# Side-chain swaps in an antibody Fv modelled against Rpo4

The starting design was an antibody Fv that sat against a largely helical surface of DNA-directed RNA polymerase subunit Rpo4, from unclassified Theionarchaea. All structures and binding effects were computed, and experiments might show otherwise.

Target sequence: MVGKRIRKREPLTLSEVKEILSSRRDIGELLYEQGIALDHARKFARLNLEDAQNLVKELTEAGVREDLACKLADIFPQSVQEIHMLFSKERFTADPKELEKIMAIIEKYGES

Starting design: VH: EVQLVQSGAEVKKPGESLKISCKGSGYSFSIFIIAWVRQMPGKGLEWMGMIGLLDSETRYSPSFQGQVTISADKSITTAYLQWSSLKASDTAMYYCARRGNSDGPAYAYWGQGTLVTVSS VL: DIVMTQTPLSSPVTLGQPASISCRSSQSLVDSYGDTRLSWLQQRPGQPPRLLIYKASNRFSGVPDRFSGSGAGTDFTLKISRVEAEDVGVYYCMQTIQLPSTFGGGTKVEIK

Co-folded model of the target and the binder:
């Protein structure tokens, strides 16, 4: 299942992609496309695995669609404006109070 | 919080079968690789093998290939270690651990252990 | 298989004094990314193993700073700067560069 590419049906953070593909690399060769995906995940993952997973969990419990929660964990925005830009691109609507709540959740994982 | 919870201690006779479990908890646990480690009484640690929960891919130490079966049920985030016919020499503590990978802290999380006693 | 050799087998130590444990691997533990795939585990009496150090020198979360790891290639050292009563137990080095993963034979630290 993790053979040829990252599955779209299970949205994953870059930290999770890194975990899966690094583990696969350690026990066998990666496919070319998987190697590219691992390189990208190694460069751009911002949170450690546990923090990324906990952040996604908290965001989904607050009503954020899981794929967007994963993108928020990857981007790790520093302002409500950055969250708003992401949601606009993804055709997801949240009012200002929701955006502030989401930003407050994300801020808990700062200062690492 | 990451936890690995193992099934309880077992007292068995030679020739009996046994299947012990390691249930993981935590968000998205199914992406991980679970390893099994043996510790014979008064001895060190021995890596037995591992399974990827996502794809059920197994690897065995040569010392344990054909001696045990490692399996998983992804739907309940559980890995299993199984003997078809126990020997007295299988008496040991058995740990599961989250293997991890080269980019982070490997073997950071361990189960509490399952003591298996095989005696006639 | 990579053979991991630990010395000493037993290290009786006076409370508050340093302890030093050596581990030697039969081949280099440096992977293709330049990371040294050596971990140190602590096993207190009656408890499961606990990760102390990964990648030769990185202290895992929650591990006291009196524990430090050093070394590269094939020769590694775990140091406890001031041994406390809670540090009694067996310490293992472990390689994670290739399967099967292998452990050193263990070093028992005890209070004399």
């Amino acid at each position: 299942m993790v053979g040829k590419r990252i599955r779209k049906r299970e949205p994953l953070t870059l930290s999770e992609v890194k975990e899966i593909l690094s583990s696969r690399r350690d026990i066998g060769e990666l496919l070319y496309e998987q190697g590219i995906a691992l390189d990208h995940a190694r460069k751009f993952a911002r949170l450690n695995l546990e923090d990324a997973q906990n952040l996604v969990k908290e965001l989904t419990e607050a009503g954020v669609r899981e794929d967007l929660a994963c993108k928020l964990a990857d981007i790790f925005p520093q302002s409500v404006q950055e969250i708003h830009m992401l949601f606009s691109k993804e055709r997801f609507t949240a009012d200002p109070k929701e955006l502030e709540k989401i930003m407050a959740i994300i801020e808990k994982y700062g200062e690492s | 919080e990451v936890q690995l919870v193992q099934s309880g201690a077992e007292v068995k006779k030679p020739g009996e079968s046994l299947k012990i479990s390691c249930k993981g908890s935590g968000y998205s646990f199914s992406i991980f690789i679970i390893a099994w480690v043996r510790q014979m009484p008064g001895k060190g640690l021995e890596w037995m093998g591992m399974i990827g929960l996502l794809d059920s891919e197994t690897r065995y130490s040569p010392s344990f290939q054909g001696q045990v079966t490692i399996s998983a049920d992804k739907s309940i985030t559980t890995a299993y270690l199984q003997w078809s016919s126990l020997k007295a020499s299988d008496t040991a503590m058995y740990y599961c651990a989250r293997r991890g990978n080269s980019d982070g802290p490997a073997y950071a999380y361990w189960g509490q252990g399952t003591l298996v006693t095989v005696s006639s | 298989d990579i053979v991991m050799t630990q010395t000493p087998l037993s290290s009786p130590v006076t409370l508050g004094q340093p302890a030093s444990i050596s581990c030697r691997s039969s081949q280099s533990l440096v992977d293709s990314y330049g990371d040294t795939r050596l971990s140190w585990l602590q096993q207190r009496p009656g408890q499961p193993p606990r990760l102390l150090i990964y990648k030769a020198s990185n202290r895992f979360s929650g591990v006291p700073d009196r524990f430090s790891g050093s070394g590269a290639g094939t020769d590694f050292t775990l140091k406890i700067s001031r041994v406390e009563a809670e540090d009694v137990g067996v310490y293992y080095c472990m390689q994670t560069i290739q399967l099967p993963s292998t452990f050193g034979g263990g070093t028992k630290v005890e209070i004399k």

Numbering runs sequentially along each chain rather than by an antibody scheme. Binder residues are marked VH or VL; all others belong to the target.

VH Ile31 and VH Phe32 lay against Glu19 and its neighbours, while VH Met50 and VL Leu99 met Ile27. Salt bridges joined VH Glu57 to Arg24, VH Asp103 to Arg25 and Arg42, and VL Arg37 to Asp26. Each candidate was compared with the parent sequence, meaning the best design up to that point.

## VH isoleucine 31 to phenylalanine

The predicted effect of this swap was unfavorable for binding. The isoleucine had rested against Glu16, Glu19 and Ile20, whereas the candidate could not be placed reliably. A rigid aromatic ring may have been too bulky there.

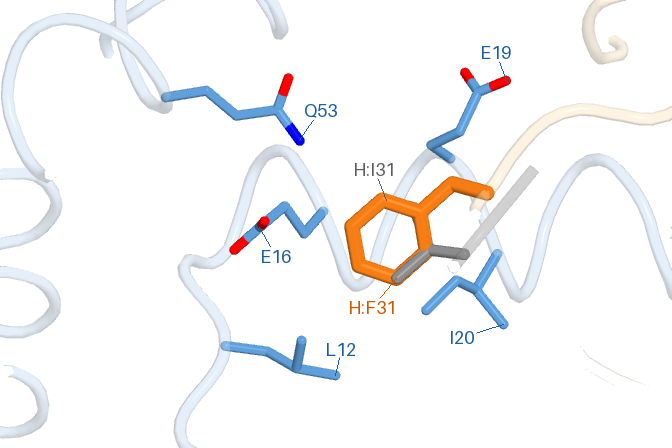
VH isoleucine 31 to phenylalanine, with the old side chain gray, the new one orange, and target residues including Glu16, Glu19 and Ile20 blue. Dashes in these pictures mark polar contacts in a single prediction; only those that persist from model to model count as bonds in the text.

## VH isoleucine 33 to glutamine

Owing to this swap, the modelled complex weakened. The isoleucine had only grazed Ser23 and Ile27, and glutamine yielded no dependable pose. Such light contacts did not explain the loss.

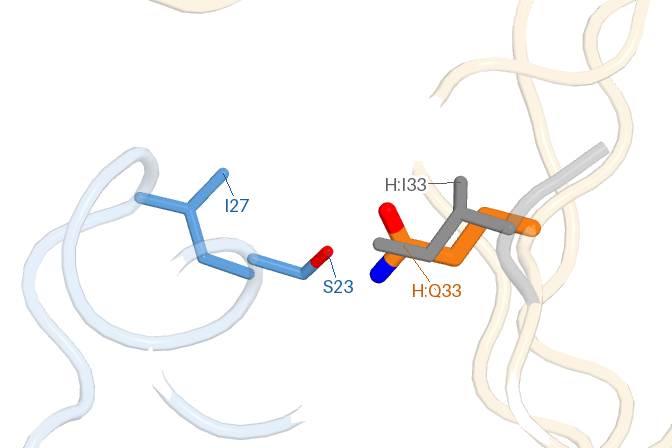
VH isoleucine 33 to glutamine, beside target Ser23 and Ile27.

## VH phenylalanine 32 to tyrosine

The takeaway for tyrosine here was that predicted binding deteriorated. Phenylalanine had lain against Glu19 and Leu49, while the candidate's placement was uncertain. The added hydroxyl may have been costly to accommodate near the nonpolar leucine.

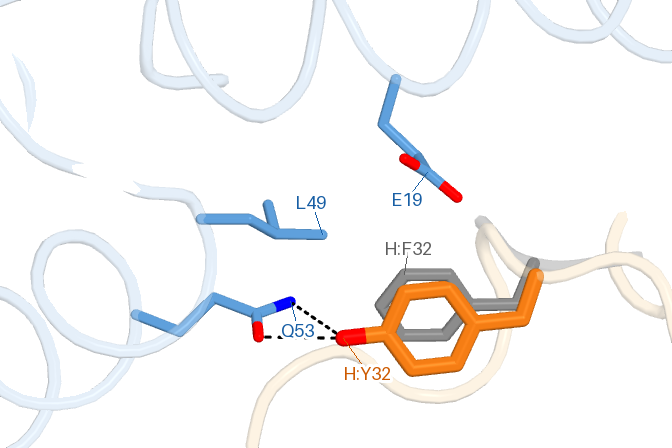
VH phenylalanine 32 to tyrosine, with target Glu19, Leu49 and Gln53.

## VL leucine 99 to phenylalanine

Of the parent sequence and this candidate, the better predicted binder was the parent, so the starting design remained in place. Leucine had made a hydrophobic contact with Ile27. Phenylalanine gave no trustworthy pose, suggesting that shape mattered as well as hydrophobicity.

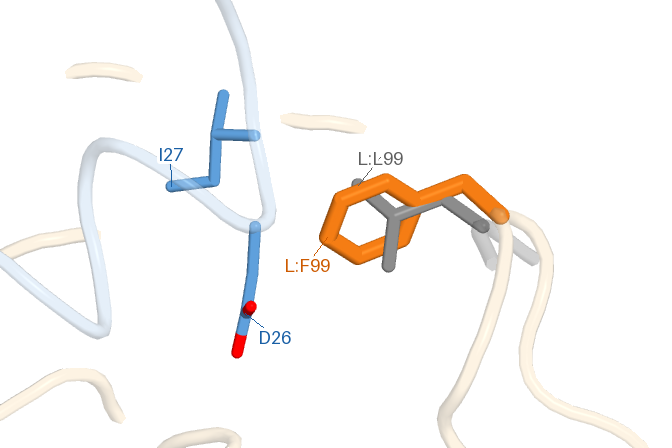
VL leucine 99 to phenylalanine, near target Asp26 and Ile27.

## VH glycine 52 to phenylalanine

In terms of predicted binding, this swap made the Fv superior to the parent sequence, and it was carried forward. Glycine had made no lasting target contact, but the ring lay against Ile20, Ser23, Arg24 and Ile27. It probably filled a vacant space, covering both isoleucines and the aliphatic stem of the arginine.

The Fv also shifted. VH Glu57 reached Ile27 and VL Tyr33 hydrogen-bonded to Asp39, although VL Arg37 approached the like-charged Arg25 and VH Tyr27 lost hydrogen bonds to Gln53 and Glu66.

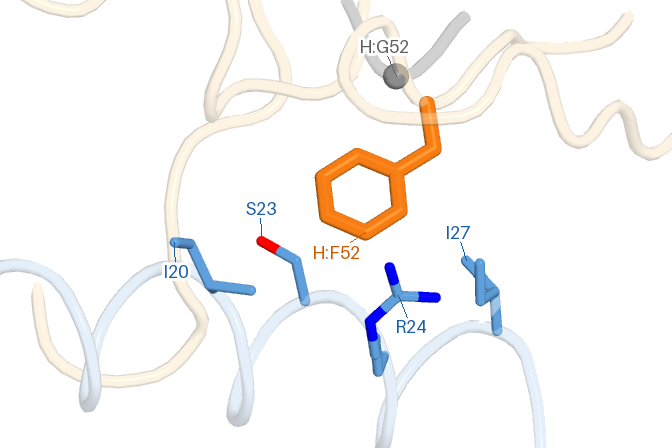
VH glycine 52 to phenylalanine, among target Ile20, Ser23, Arg24 and Ile27.

## VH aspartate 103 to arginine

The computed effect of this charge reversal was strongly unfavorable for binding. Aspartate had formed a salt bridge with Arg42, and no reliable complex emerged with arginine. Repulsion from the basic patch of Lys18, Arg25 and Arg42 was a likely cause.

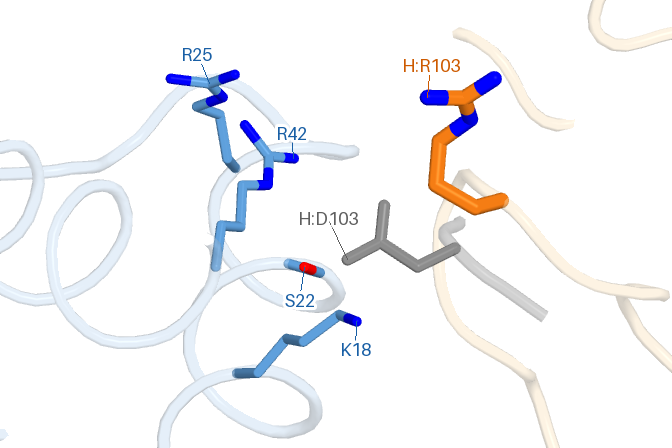
VH aspartate 103 to arginine, with target Lys18, Ser22, Arg25 and Arg42.

## VH asparagine 101 to arginine

With this swap, the complex was predicted to weaken. Arginine replaced the asparagine's hydrogen bond to Glu19 with a salt bridge, but it also brought positive charge close to Lys18, and VH Phe52 lost contact with Ser23. These costs apparently outweighed the new ion pair.

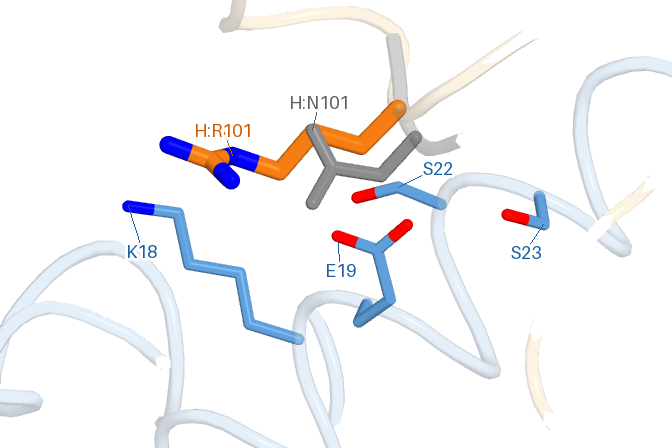
VH asparagine 101 to arginine, beside target Lys18, Glu19, Ser22 and Ser23.

## VH asparagine 101 to arginine, serine 102 to glycine and aspartate 103 to glutamine

The upshot of these three swaps was that predicted binding deteriorated sharply. The original residues had supplied, respectively, hydrogen bonds to Glu19 and Arg25 and a salt bridge to Arg42. The candidate had no credible pose. A more positive loop plausibly suited the basic patch poorly, though the loss could not be apportioned among the swaps.

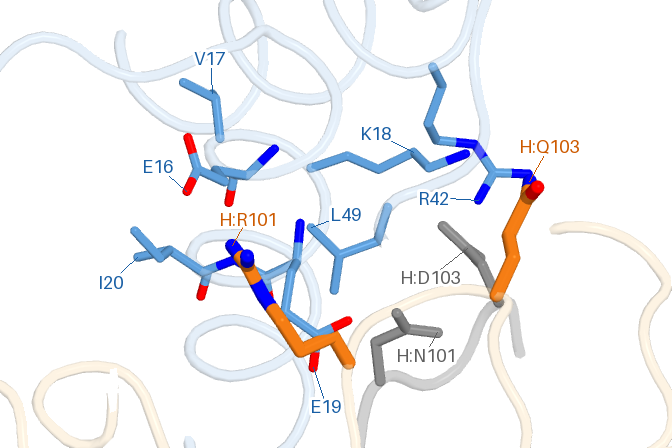
VH asparagine 101 to arginine and aspartate 103 to glutamine, laid onto the earlier design's pose near target Lys18, Glu19 and Arg42.

## VH arginine 99 to glycine

Between this candidate and the parent sequence, the parent was expected to bind better. Arginine had pressed against Asp26 and formed a salt bridge with it, whereas glycine held no stable contact. The Fv moved, bringing VH Phe52 onto Glu29 and drawing VH Phe32 away from Glu19 and Leu49. The arginine may therefore have helped fix the binder's orientation.

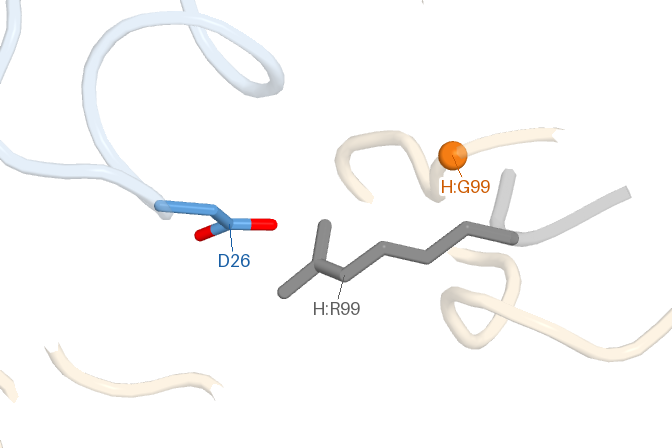
VH arginine 99 to glycine, opposite target Asp26.

## VH glycine 104 to isoleucine

For binding the target, this candidate was predicted to be superior to the parent sequence, which it replaced. Neither residue touched the target consistently, so the benefit was presumably indirect, perhaps through a less flexible loop.

Hydrogen bonds appeared from the VH Ile31 backbone to Ser23, from VH Ser102 to Glu19 and from VL Ser32 to Arg25. Meanwhile, VH Ile31 and VH Phe32 left Glu19, and VH Arg59 lost its bond to the Ile27 backbone.

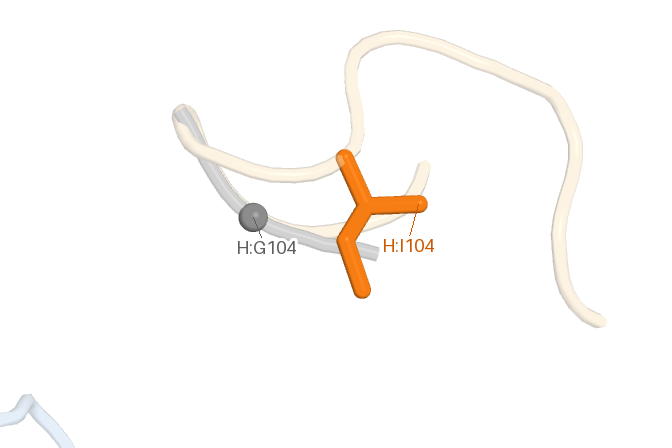
VH glycine 104 to isoleucine, with no target residue near enough to be drawn.

## VH phenylalanine 52 to glutamate

The modelled effect of glutamate here was unfavorable for binding. The ring had spanned Ser23, Arg24 and Ile27, whereas glutamate touched only Arg24, forming a salt bridge. The backbone bond from VH Ile31 to Ser23 also disappeared. Broad nonpolar coverage seemed to be worth more at this site than a charge pair.

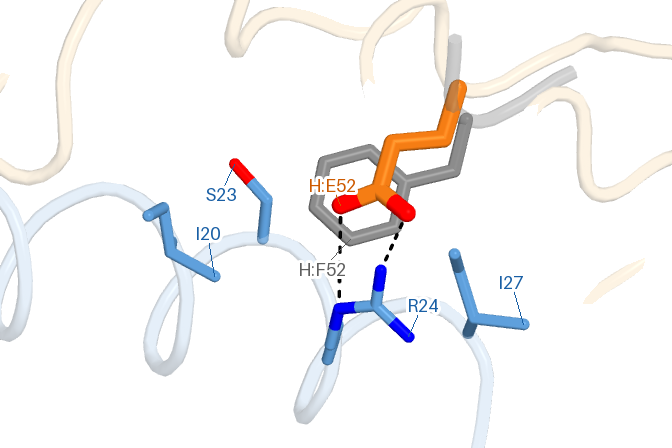
VH phenylalanine 52 to glutamate, with target Ile20, Ser23, Arg24 and Ile27.

## VH leucine 53 to proline, VH serine 102 to glycine and VL tyrosine 33 to aspartate

Owing to these swaps together, the modelled complex strengthened, and the candidate became the parent sequence. VL Tyr33 had leaned on Arg25, Leu38 and Arg42 and hydrogen-bonded to Asp39; aspartate instead formed salt bridges with both arginines. VH Gly102 kept the backbone bond to Glu19 but gave up the serine's side-chain bond and its contact with Lys18. Neither residue at VH position 53 engaged the target steadily.

Elsewhere, VH Phe32 regained Glu19, while VH Glu57 lost its salt bridge to Arg24. Charge matching by VL Asp33 was a plausible source of the gain, but no candidate isolated it.

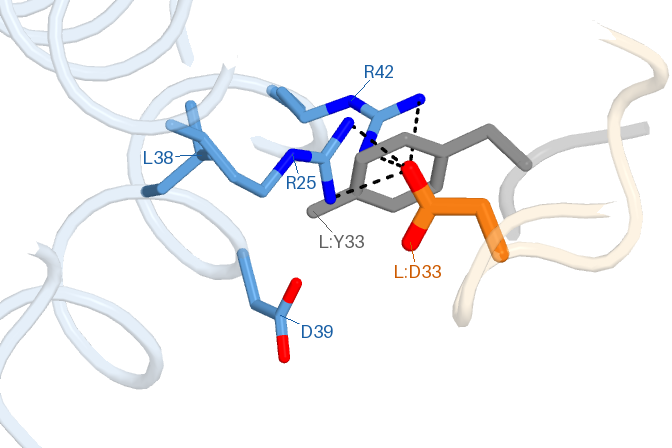
VL tyrosine 33 to aspartate, with target Arg25, Leu38, Asp39 and Arg42.

## VH serine 28 to threonine

The takeaway for this swap was that predicted binding held about steady, and the parent sequence was retained. Both residues hydrogen-bonded to Gln53, so the extra methyl group appeared to matter little.

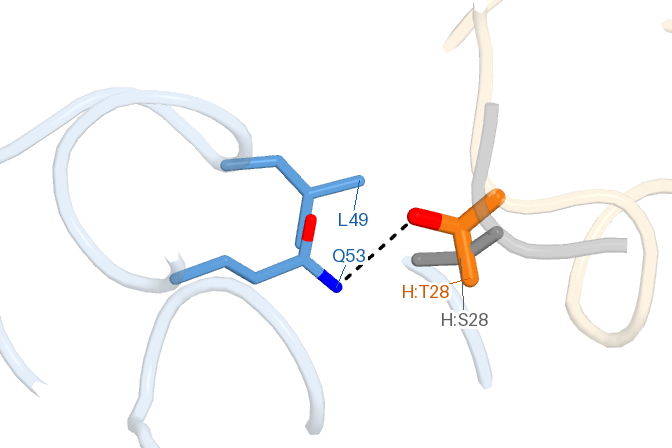
VH serine 28 to threonine, near target Leu49 and Gln53.

## VH phenylalanine 32 to tyrosine, VH arginine 99 to phenylalanine and VL arginine 37 to tyrosine

Of the parent sequence and this candidate, the parent was by far the better predicted binder. Both arginines had formed salt bridges with Asp26. In their place, VH Phe99 lay against Ser23, Asp26 and Ile27, and VL Tyr37 hydrogen-bonded to Asp26. VH Tyr32 bonded to Glu19 but no longer reached Leu49.

The pose changed, separating VH Ile31 from Leu49 and VH Phe52 from Ile20. Covering Asp26 while removing its countercharges was probably costly, although the VH position 32 swap had also been unfavorable alone.

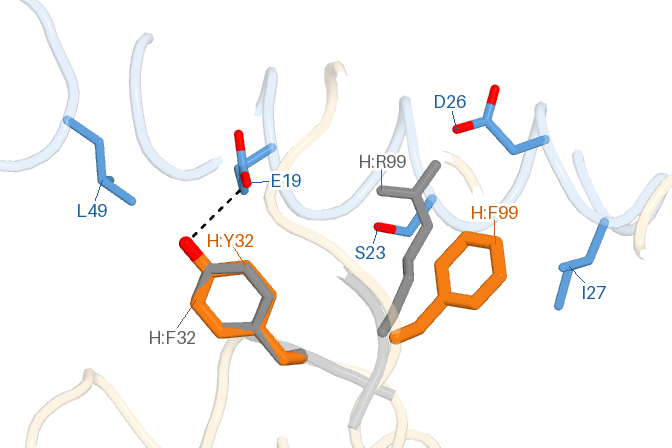
VH arginine 99 to phenylalanine and phenylalanine 32 to tyrosine, with the old binder laid onto the new pose near target Glu19, Ser23, Asp26, Ile27 and Leu49.

## VH isoleucine 33 to valine, glycine 100 to histidine and glycine 102 to histidine

In terms of computed binding, these swaps left the Fv far inferior to the parent sequence. VH Ile33 had by then settled against Ser23, Asp26 and Ile27, whereas the shorter valine merely brushed Ser23. VH position 100 made no persistent contact in either form. VH His102 kept the backbone bond to Glu19, added a side-chain bond to it, and touched Lys18 and Ser22.

However, VH Arg99 no longer nestled against Asp26, and VH Asp103 lost a salt bridge to Lys18. Reduced packing and a crowded loop could both have contributed.

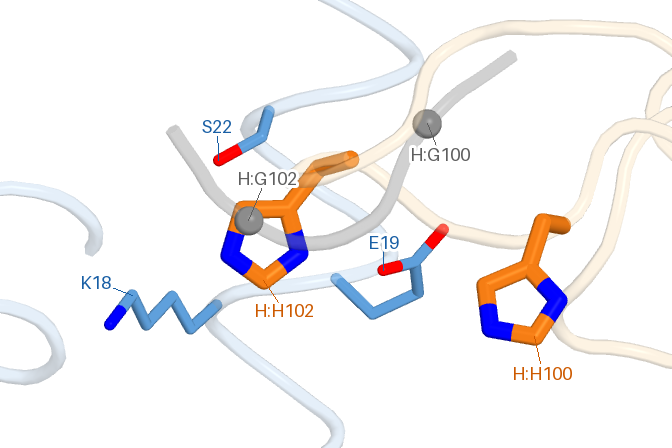
VH glycine 102 to histidine and glycine 100 to histidine, with target Lys18, Glu19 and Ser22.

## The resulting design and the target's preferences

The best design overall carried VH Phe52, VH Pro53, VH Gly102, VH Ile104 and VL Asp33. It was predicted to bind far better than the starting design, with moderate confidence in the modelled interface.

Final design: VH: EVQLVQSGAEVKKPGESLKISCKGSGYSFSIFIIAWVRQMPGKGLEWMGMIFPLDSETRYSPSFQGQVTISADKSITTAYLQWSSLKASDTAMYYCARRGNGDIPAYAYWGQGTLVTVSS VL: DIVMTQTPLSSPVTLGQPASISCRSSQSLVDSDGDTRLSWLQQRPGQPPRLLIYKASNRFSGVPDRFSGSGAGTDFTLKISRVEAEDVGVYYCMQTIQLPSTFGGGTKVEIK

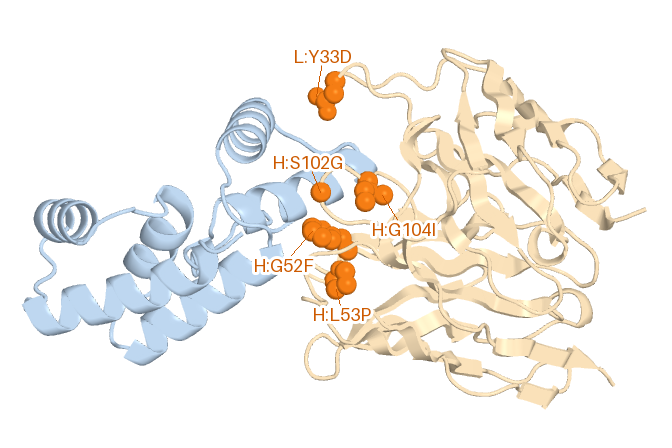
The whole final complex, with the target pale blue, the binder pale orange and side chains that differ from the start as orange spheres.

The predictions favored a nonpolar core over the target helix from Glu19 to Ile27, built from phenylalanines at VH positions 32 and 52 and isoleucines at VH positions 31 and 33. Around it they favored complementary charges: VH Arg99 and VL Arg37 at Asp26, VL Asp33 at Arg25 and Arg42, and VH Asp103 at Lys18. Isoleucine was preferred to glycine at VH position 104 despite lacking a steady contact, and either serine or threonine served at VH position 28.

They disfavored added positive charge facing the basic patch, removal of the arginine pairing at Asp26, polar replacements in the core, and aromatic bulk at VH position 31 or VL position 99.